The binder covers a mostly helical surface of the DNA-binding transcriptional repressor MarR from Spirochaetota, where aromatic and aliphatic side chains lie among polar and acidic ones. It is an 80-residue minibinder with three helices. All structures and binding outcomes described here are computed, and none is measured.

Target sequence: MRKIERETGILIAGETACCSVTVAQCHLLMEMEMRGPSSLQDIADALSLDKSTLSRTVDSLVQAGLIERVPDKDNRRKVSLSLTGAGKEKCTFINTLCNGQYEDIFSFIPEDKLPVVMEGISILATAMVQKRKEGGAPCCSR

Starting binder sequence: SIRRVHYYNRLGYALLRFLLRRRRRARGEDEDGDEEALERVRRRLYRALARAFRDEDDDAALIRVMRRHVRSALRRLLSR

Structure prediction before any mutation:
Amino acid sequence: MRKIERETGILIAGETACCSVTVAQCHLLMEMEMRGPSSLQDIADALSLDKSTLSRTVDSLVQAGLIERVPDKDNRRKVSLSLTGAGKEKCTFINTLCNGQYEDIFSFIPEDKLPVVMEGISILATAMVQKRKEGGAPCCSR
Amino acid sequence: SIRRVHYYNRLGYALLRFLLRRRRRARGEDEDGDEEALERVRRRLYRALARAFRDEDDDAALIRVMRRHVRSALRRLLSR
């Protein structure tokens, strides 16, 4: 398990460095890609961040030309955030790079074993959740 | 966090593309195409994972949703 955690961390760090974005910027771009034009508050809620923390990341992406602020079509007192054409291209580049990384990993696994690996991960995760539920409350409750 | 939703969405989408291309290669078919259908699957998977995340915040639930959607989409895209 620890080797998988370590290798996953290395993969994520390499992906963000290669794309010239921080992890925070990447998550913001990915969320906007899925939601479309959104208010700062909606994005903050989705990412579980306060608005002041998110605003700094938004400002950096606006300055980089990847996001723009536009008036909300339904409430002109609010500002919506939208991906620019360059922002959409950056998302496409990130997705293509990440796809390629996973496809390479899958190519190292015998094709008939891919379903077994995925099922095994699912079974293990289910068992670990069951153990946690039986361990339940903090130590005081046991 | 929502980061796990994006993680499993990316993993599931990459798995679907890999299996689809490999199965088409074995059939002697064009490995590319269906980009619009694949994008719809990517967005549908995201929505399903987001729902599962809100209902049950654990990786086991997200993995089950991912595997189900990949299997279903692979079946549909290969039967055309």

Each design makes one mutation in the binder and is compared with the reference, the best design up to that point. The starting binder is the first reference.

## Design 1: position 64

Changing R to K at position 64 is expected to make little difference, and the reference stands. On the binder's third helix, R64 only grazes target T126, and K64 is just as loosely placed against S122 and T126. The swap keeps the positive charge at a position that appears peripheral.

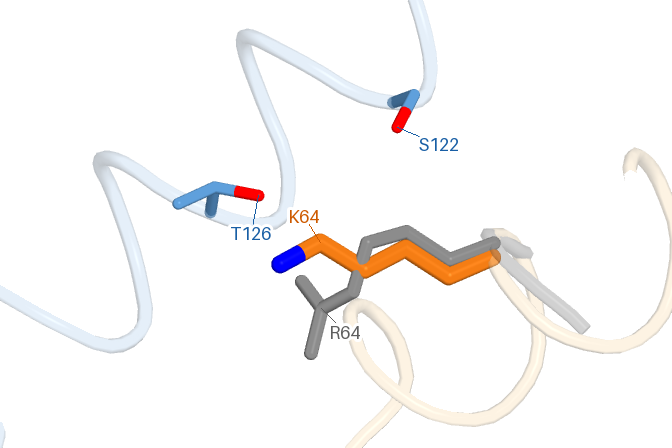
R to K at position 64 beside target S122 and T126, with the old side chain in gray, the new one in orange and target residues in blue. Each close-up shows one of several predicted models, with close polar atoms joined by dashes; the discussion ignores those that don't recur across predictions.

## Design 2: position 46

With Y to I at position 46, the design is far less likely to bind, by the model. Y46, on the second helix, hydrogen bonds to target E31 and rests against M34. Isoleucine is shorter and has no polar group to offer the glutamate. The mutant cannot be placed reliably on the target, so its contacts are unknown. Y46 stays.

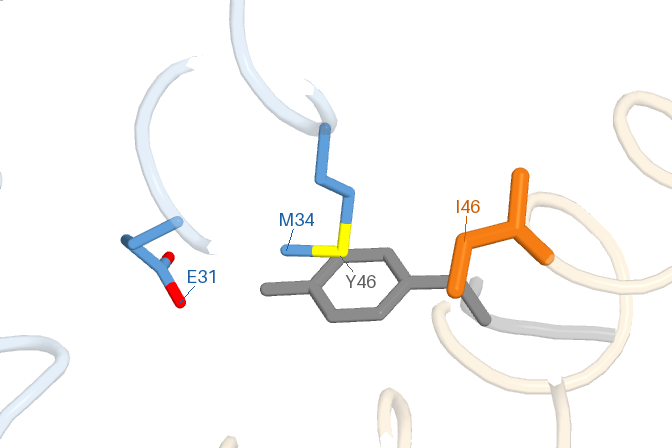
Y to I at position 46, with target E31 and M34.

## Design 3: position 46

The mutation Y to K at position 46 is expected to hurt severely, and Y46 is again retained. Lysine could in principle pair with target E31, yet this complex is also too uncertain to interpret. Neither a hydrophobic nor a charged replacement suffices, which suggests that the site needs tyrosine's combination of a ring for target M34 and a hydroxyl for E31.

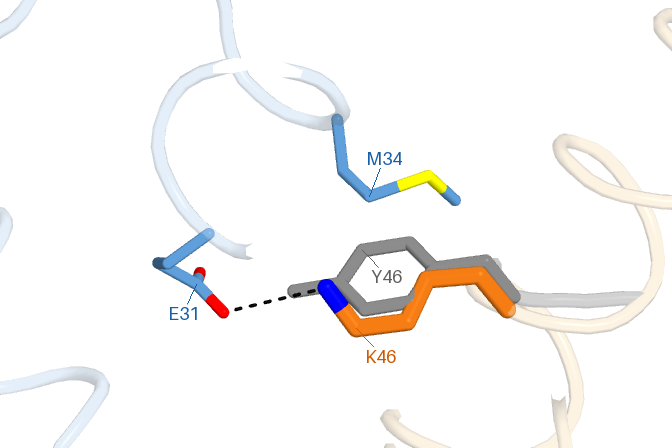
Y to K at position 46, with target E31 and M34.

## Design 4: position 19

Changing L to Q at position 19 is expected to help, and this design becomes the reference. Both side chains, on the first helix, make only marginal contact with target L114, so the contacts do not explain the gain. A polar amide may simply suit a position that the target leaves largely uncovered.

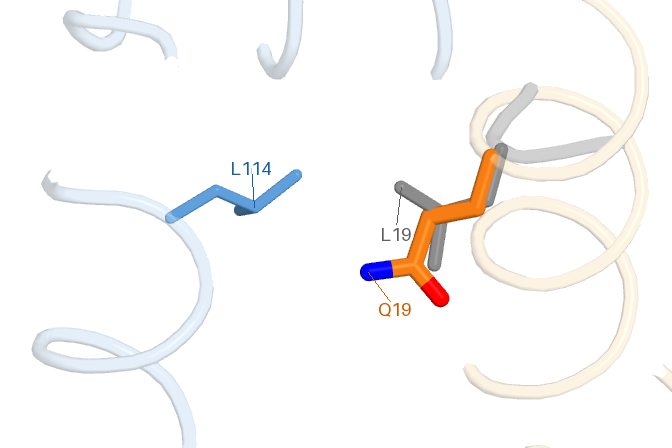
L to Q at position 19, near target L114.

## Design 5: position 67

R to E at position 67 makes binding less likely, by the model, and is not kept. R67, on the third helix, lies against target E119, whereas E67 only brushes M118 and E119. Binder D58 also loses its contact with target V129. Placing a carboxylate beside another is probably unfavorable and may loosen this part of the interface.

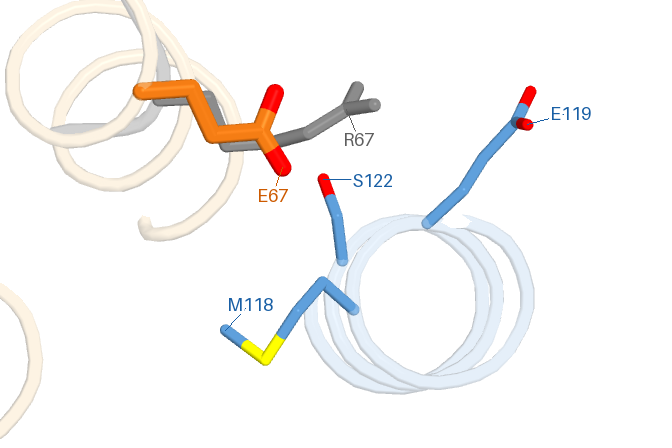
R to E at position 67, with target M118, E119 and S122.

## Design 6: position 17

No appreciable change is expected from R to H at position 17, so the reference keeps its arginine. R17, on the first helix, hardly reaches target N99 and E103. H17 hydrogen bonds to both, and binder A14 gains contact with target F106. These additions bring no predicted advantage, perhaps because the new hydrogen bonds merely replace bonds to water.

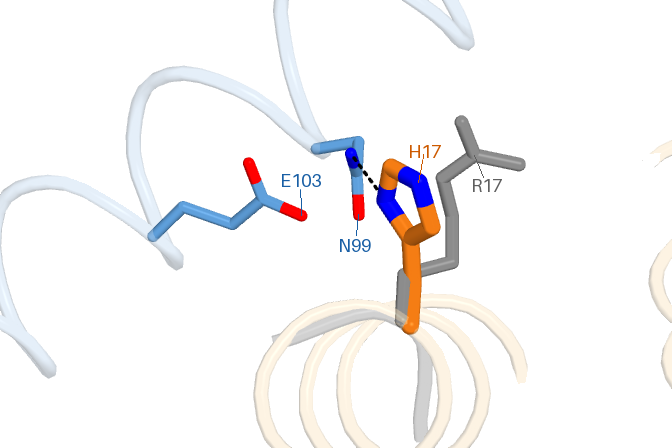
R to H at position 17, with target N99 and E103.

## Design 7: position 10

The design with R to W at position 10 is more likely to bind, by the model, and takes over as the reference. In the preceding reference, R10 on the first helix rests on target C98. W10 spreads across target I12, M30, C98 and Y102 and hydrogen bonds to N95, while binder Y7 gains contact with I12. The broad indole ring plausibly fills this largely hydrophobic site better than a charged chain, and its NH can serve the polar rim.

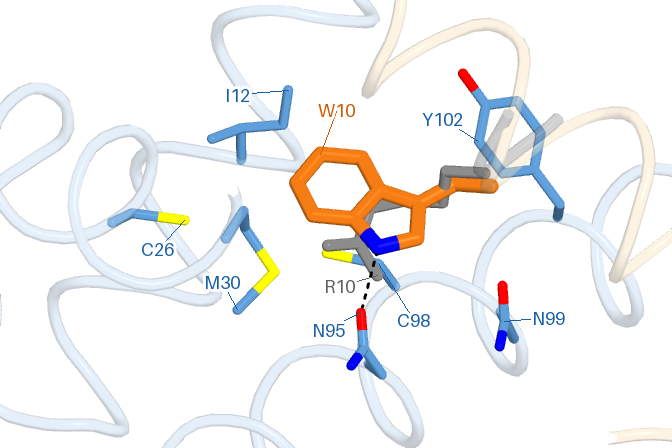
R to W at position 10, among target I12, C26, M30, N95, C98, N99 and Y102.

## Design 8: position 15

Replacing L with V at position 15 is expected to hurt greatly, and the leucine stays. From the first helix, L15 reaches a hydrophobic cluster of target F106, L114 and M118, of which the shorter V15 retains only F106. Nearby, binder F18 loses target E103 and S107, and binder A14 loses N99 as Y13 picks it up. Valine appears to underfill the site and unsettle the surrounding helix contacts.

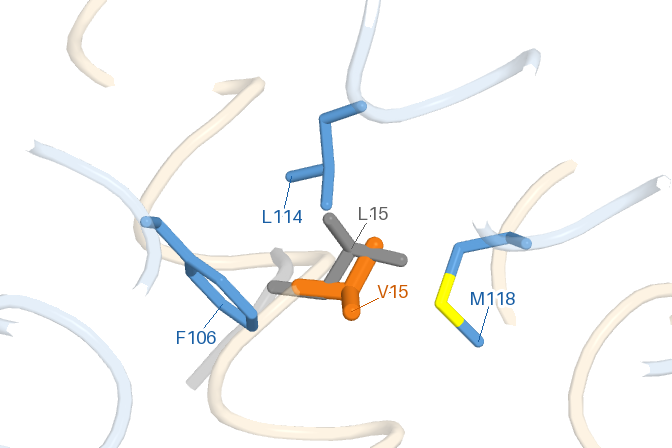
L to V at position 15, with target F106, L114 and M118.

## Design 9: position 63

With I to P at position 63, binding is less likely, by the model, and the reference is unchanged. I63 sits against target S122, and P63 contacts both I121 and S122, so lost contact is not an evident cause. Proline lacks a backbone NH and may distort the third helix. It also has less hydrophobic bulk than isoleucine.

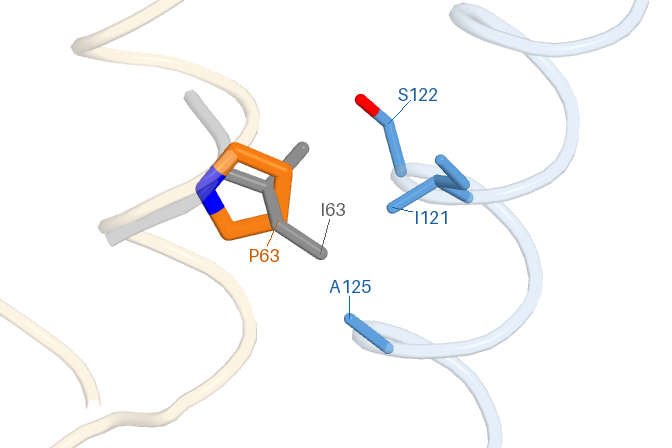
I to P at position 63, with target I121, S122 and A125.

## Design 10: position 11

The mutation L to I at position 11 is expected to help, giving a new reference that also carries Q19 and W10. On the binder's first helix, L11 meets target Y102 and F106, whereas I11 meets only Y102. Binder W10 also loses target I12. These losses do not account for the improvement, although the differently branched side chain may fit more comfortably next to the tryptophan.

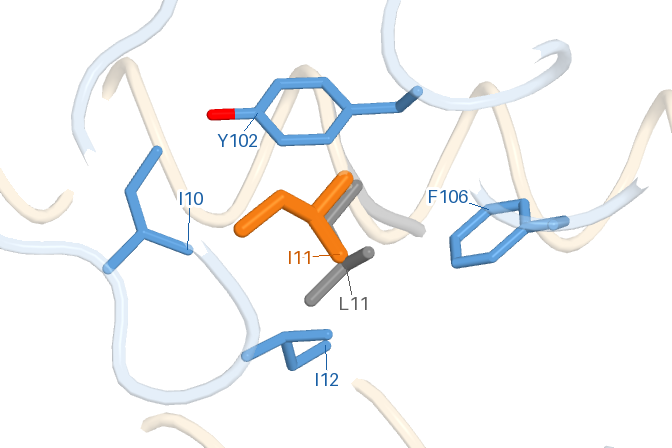
L to I at binder position 11, with target I10, I12, Y102 and F106.

## Design 11: position 67

Changing R to L at position 67 is expected to hurt and is not carried forward. R67 now lies against target E119 and S122, while L67 contacts I121 and S122. Binder W10 regains target I12 and binder I63 gains A125, but other contacts disappear: binder L15 with L114, binder D58 with V129, and the salt bridge from binder R22 to E111. Added hydrophobic contact does not seem to compensate for removing the positive charge near E119.

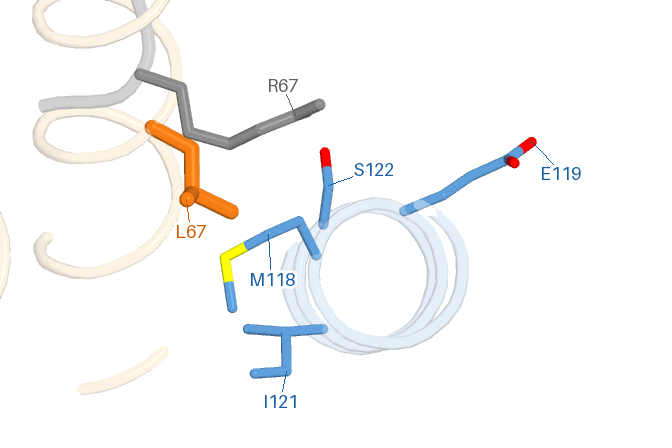
R to L at position 67, with target M118, E119, I121 and S122.

## Design 12: position 7

Y to F at position 7 yields a design that is less likely to bind, by the model, so the tyrosine remains. Y7, on the first helix, hydrogen bonds to target E15 and lies against E15 and H27. F7 gives up these interactions and contacts target T8 instead. Since only the hydroxyl is removed, its bond to the loop glutamate probably holds the ring in place.

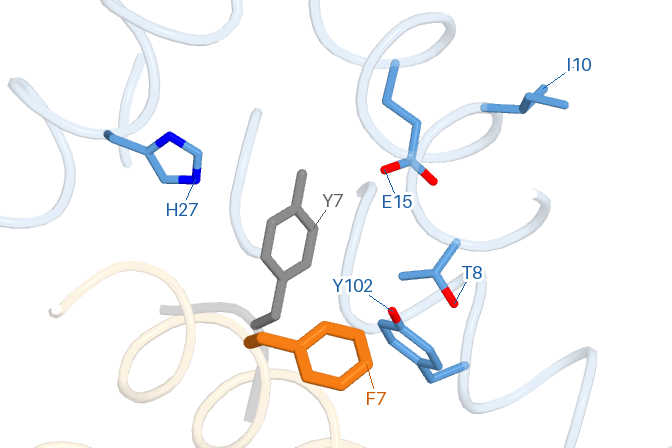
Y to F at position 7, with target T8, I10, E15, H27 and Y102.

## Design 13: position 10

A large loss in binding is expected from W to N at position 10, and the reference keeps W10. Here the tryptophan contacts target C26, H27, M30, C98 and Y102 and hydrogen bonds to N95. N10 merely skims M30, N95, C98 and N99, and a new contact between binder Y13 and target N99 does not make up the difference. Together with the arginine comparison, this points to a site that favors a large, mostly nonpolar ring.

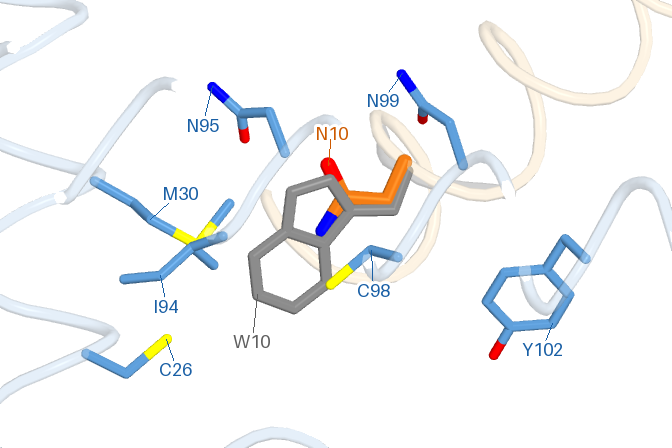
W to N at position 10, among target C26, M30, I94, N95, C98, N99 and Y102.

## Design 14: position 2

With I to T at position 2, the design is about as likely to bind as the reference, by the model, and does not replace it. Near the start of the first helix, I2 contacts target L47. T2 instead hydrogen bonds to target H27 and E31 and lies against A46, with which it forms a backbone-to-backbone hydrogen bond. Binder R3 adds a hydrogen bond to H27 involving the backbone. The polar network seems an even trade for the hydrophobic contact.

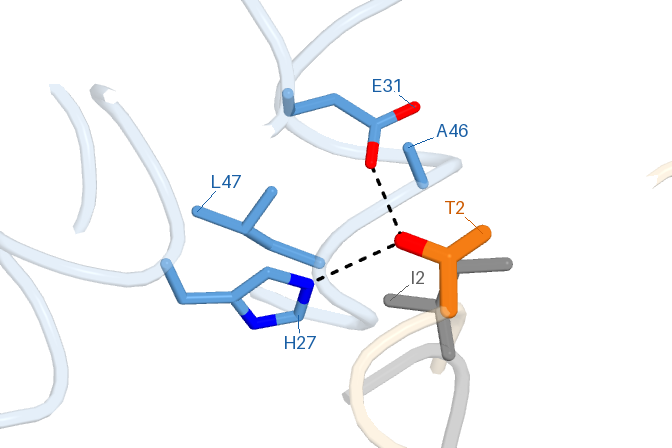
I to T at position 2, with target H27, E31, A46 and L47.

## Design 15: position 7

Replacing Y with W at position 7 is expected to hurt, and Y7 is retained. W7 contacts target I12 but loses the tyrosine's hydrogen bond to E15 and its contacts with E15 and H27. Tryptophan can donate a hydrogen bond, though from a different point on its ring system. As with phenylalanine, the result suggests that aromatic character is insufficient without a donor positioned for E15.

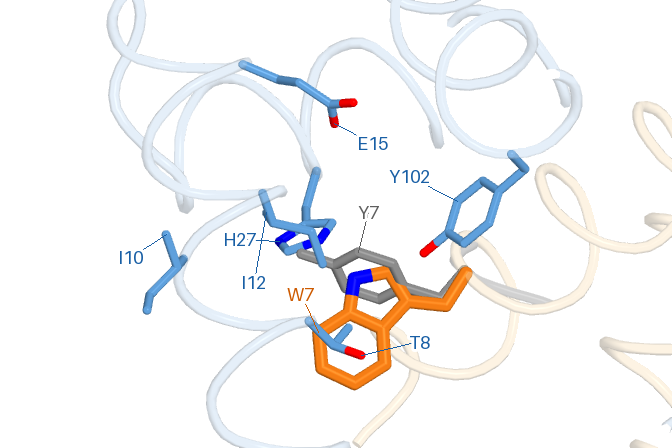
Y to W at position 7, with target T8, I10, I12, E15, H27 and Y102.

## Design 16: position 63

The design carrying I to V at position 63 is less likely to bind, by the model, and is set aside. Both residues contact target S122. Binder Y7 even gains a hydrogen bond to target H27, and binder R67 a salt bridge to E119, so the contacts leave the decline unexplained. Valine and proline are both smaller than isoleucine, whose bulk may matter against the target or within the binder.

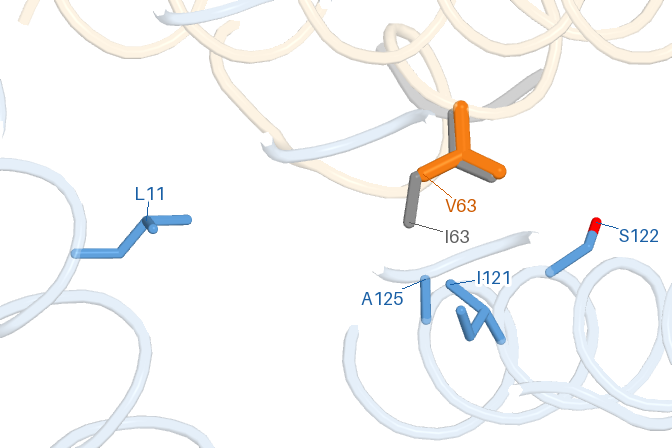
I to V at position 63, with target L11, I121, S122 and A125.

## Design 17: position 67

R to Y at position 67 is expected to hurt, leaving the reference as it is. Y67 preserves the arginine's contacts with target E119 and S122 and adds M118, but carries no charge. Acidic, aliphatic and aromatic replacements all fall short here. A favorable charge near E119 is a plausible common explanation, although the reference shows no salt bridge there.

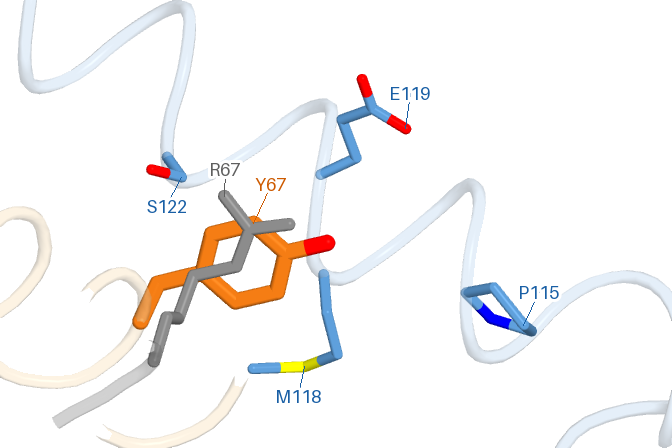
R to Y at position 67, with target P115, M118, E119 and S122.

## Final design and the preferences of the target

The best design overall is design 10, which combines L to Q at position 19, R to W at position 10 and L to I at position 11. It is far more likely to bind than the starting binder, by the model, and its interface is predicted with confidence.

Final binder sequence: SIRRVHYYNWIGYALLRFQLRRRRRARGEDEDGDEEALERVRRRLYRALARAFRDEDDDAALIRVMRRHVRSALRRLLSR

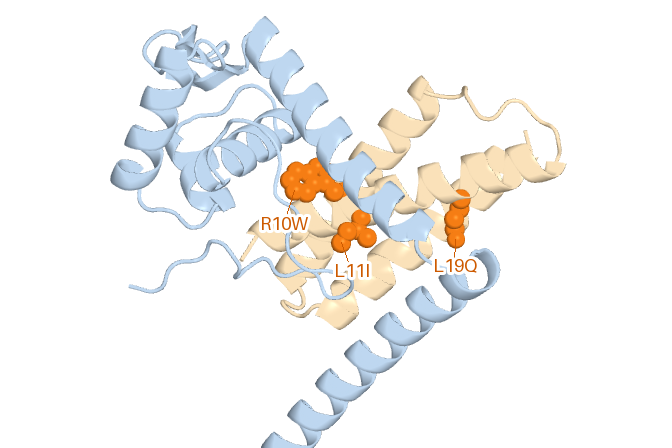
The final complex, with the target in pale blue, the binder in pale orange and the side chains that differ from the start as orange spheres.

The predictions favor a first helix anchored by well-fitted hydrophobic side chains: tryptophan at position 10 between target M30, C98 and Y102, leucine at 15 reaching F106, L114 and M118, and isoleucine at 11 against Y102. Glutamine is preferred to leucine at the marginal position 19. Tyrosines at binder positions 7 and 46 supply both a ring and a hydrogen bond to target E15 and E31, respectively. On the third helix, the predictions favor isoleucine at 63 against target S122 and arginine at 67 beside E119.

Binder F18 lies against target F106 and L114, and binder R21, R22 and R42 form salt bridges with target E103, E111 and E33, but these positions are untested. Positions 2, 17 and 64 tolerate the substitutions tried, and extra hydrogen bonds at 2 and 17 bring no predicted gain. The changes to avoid, by the model, are smaller side chains at 10, 15 or 63, replacement of the tyrosine at 7 or 46, and removal of the positive charge at 67.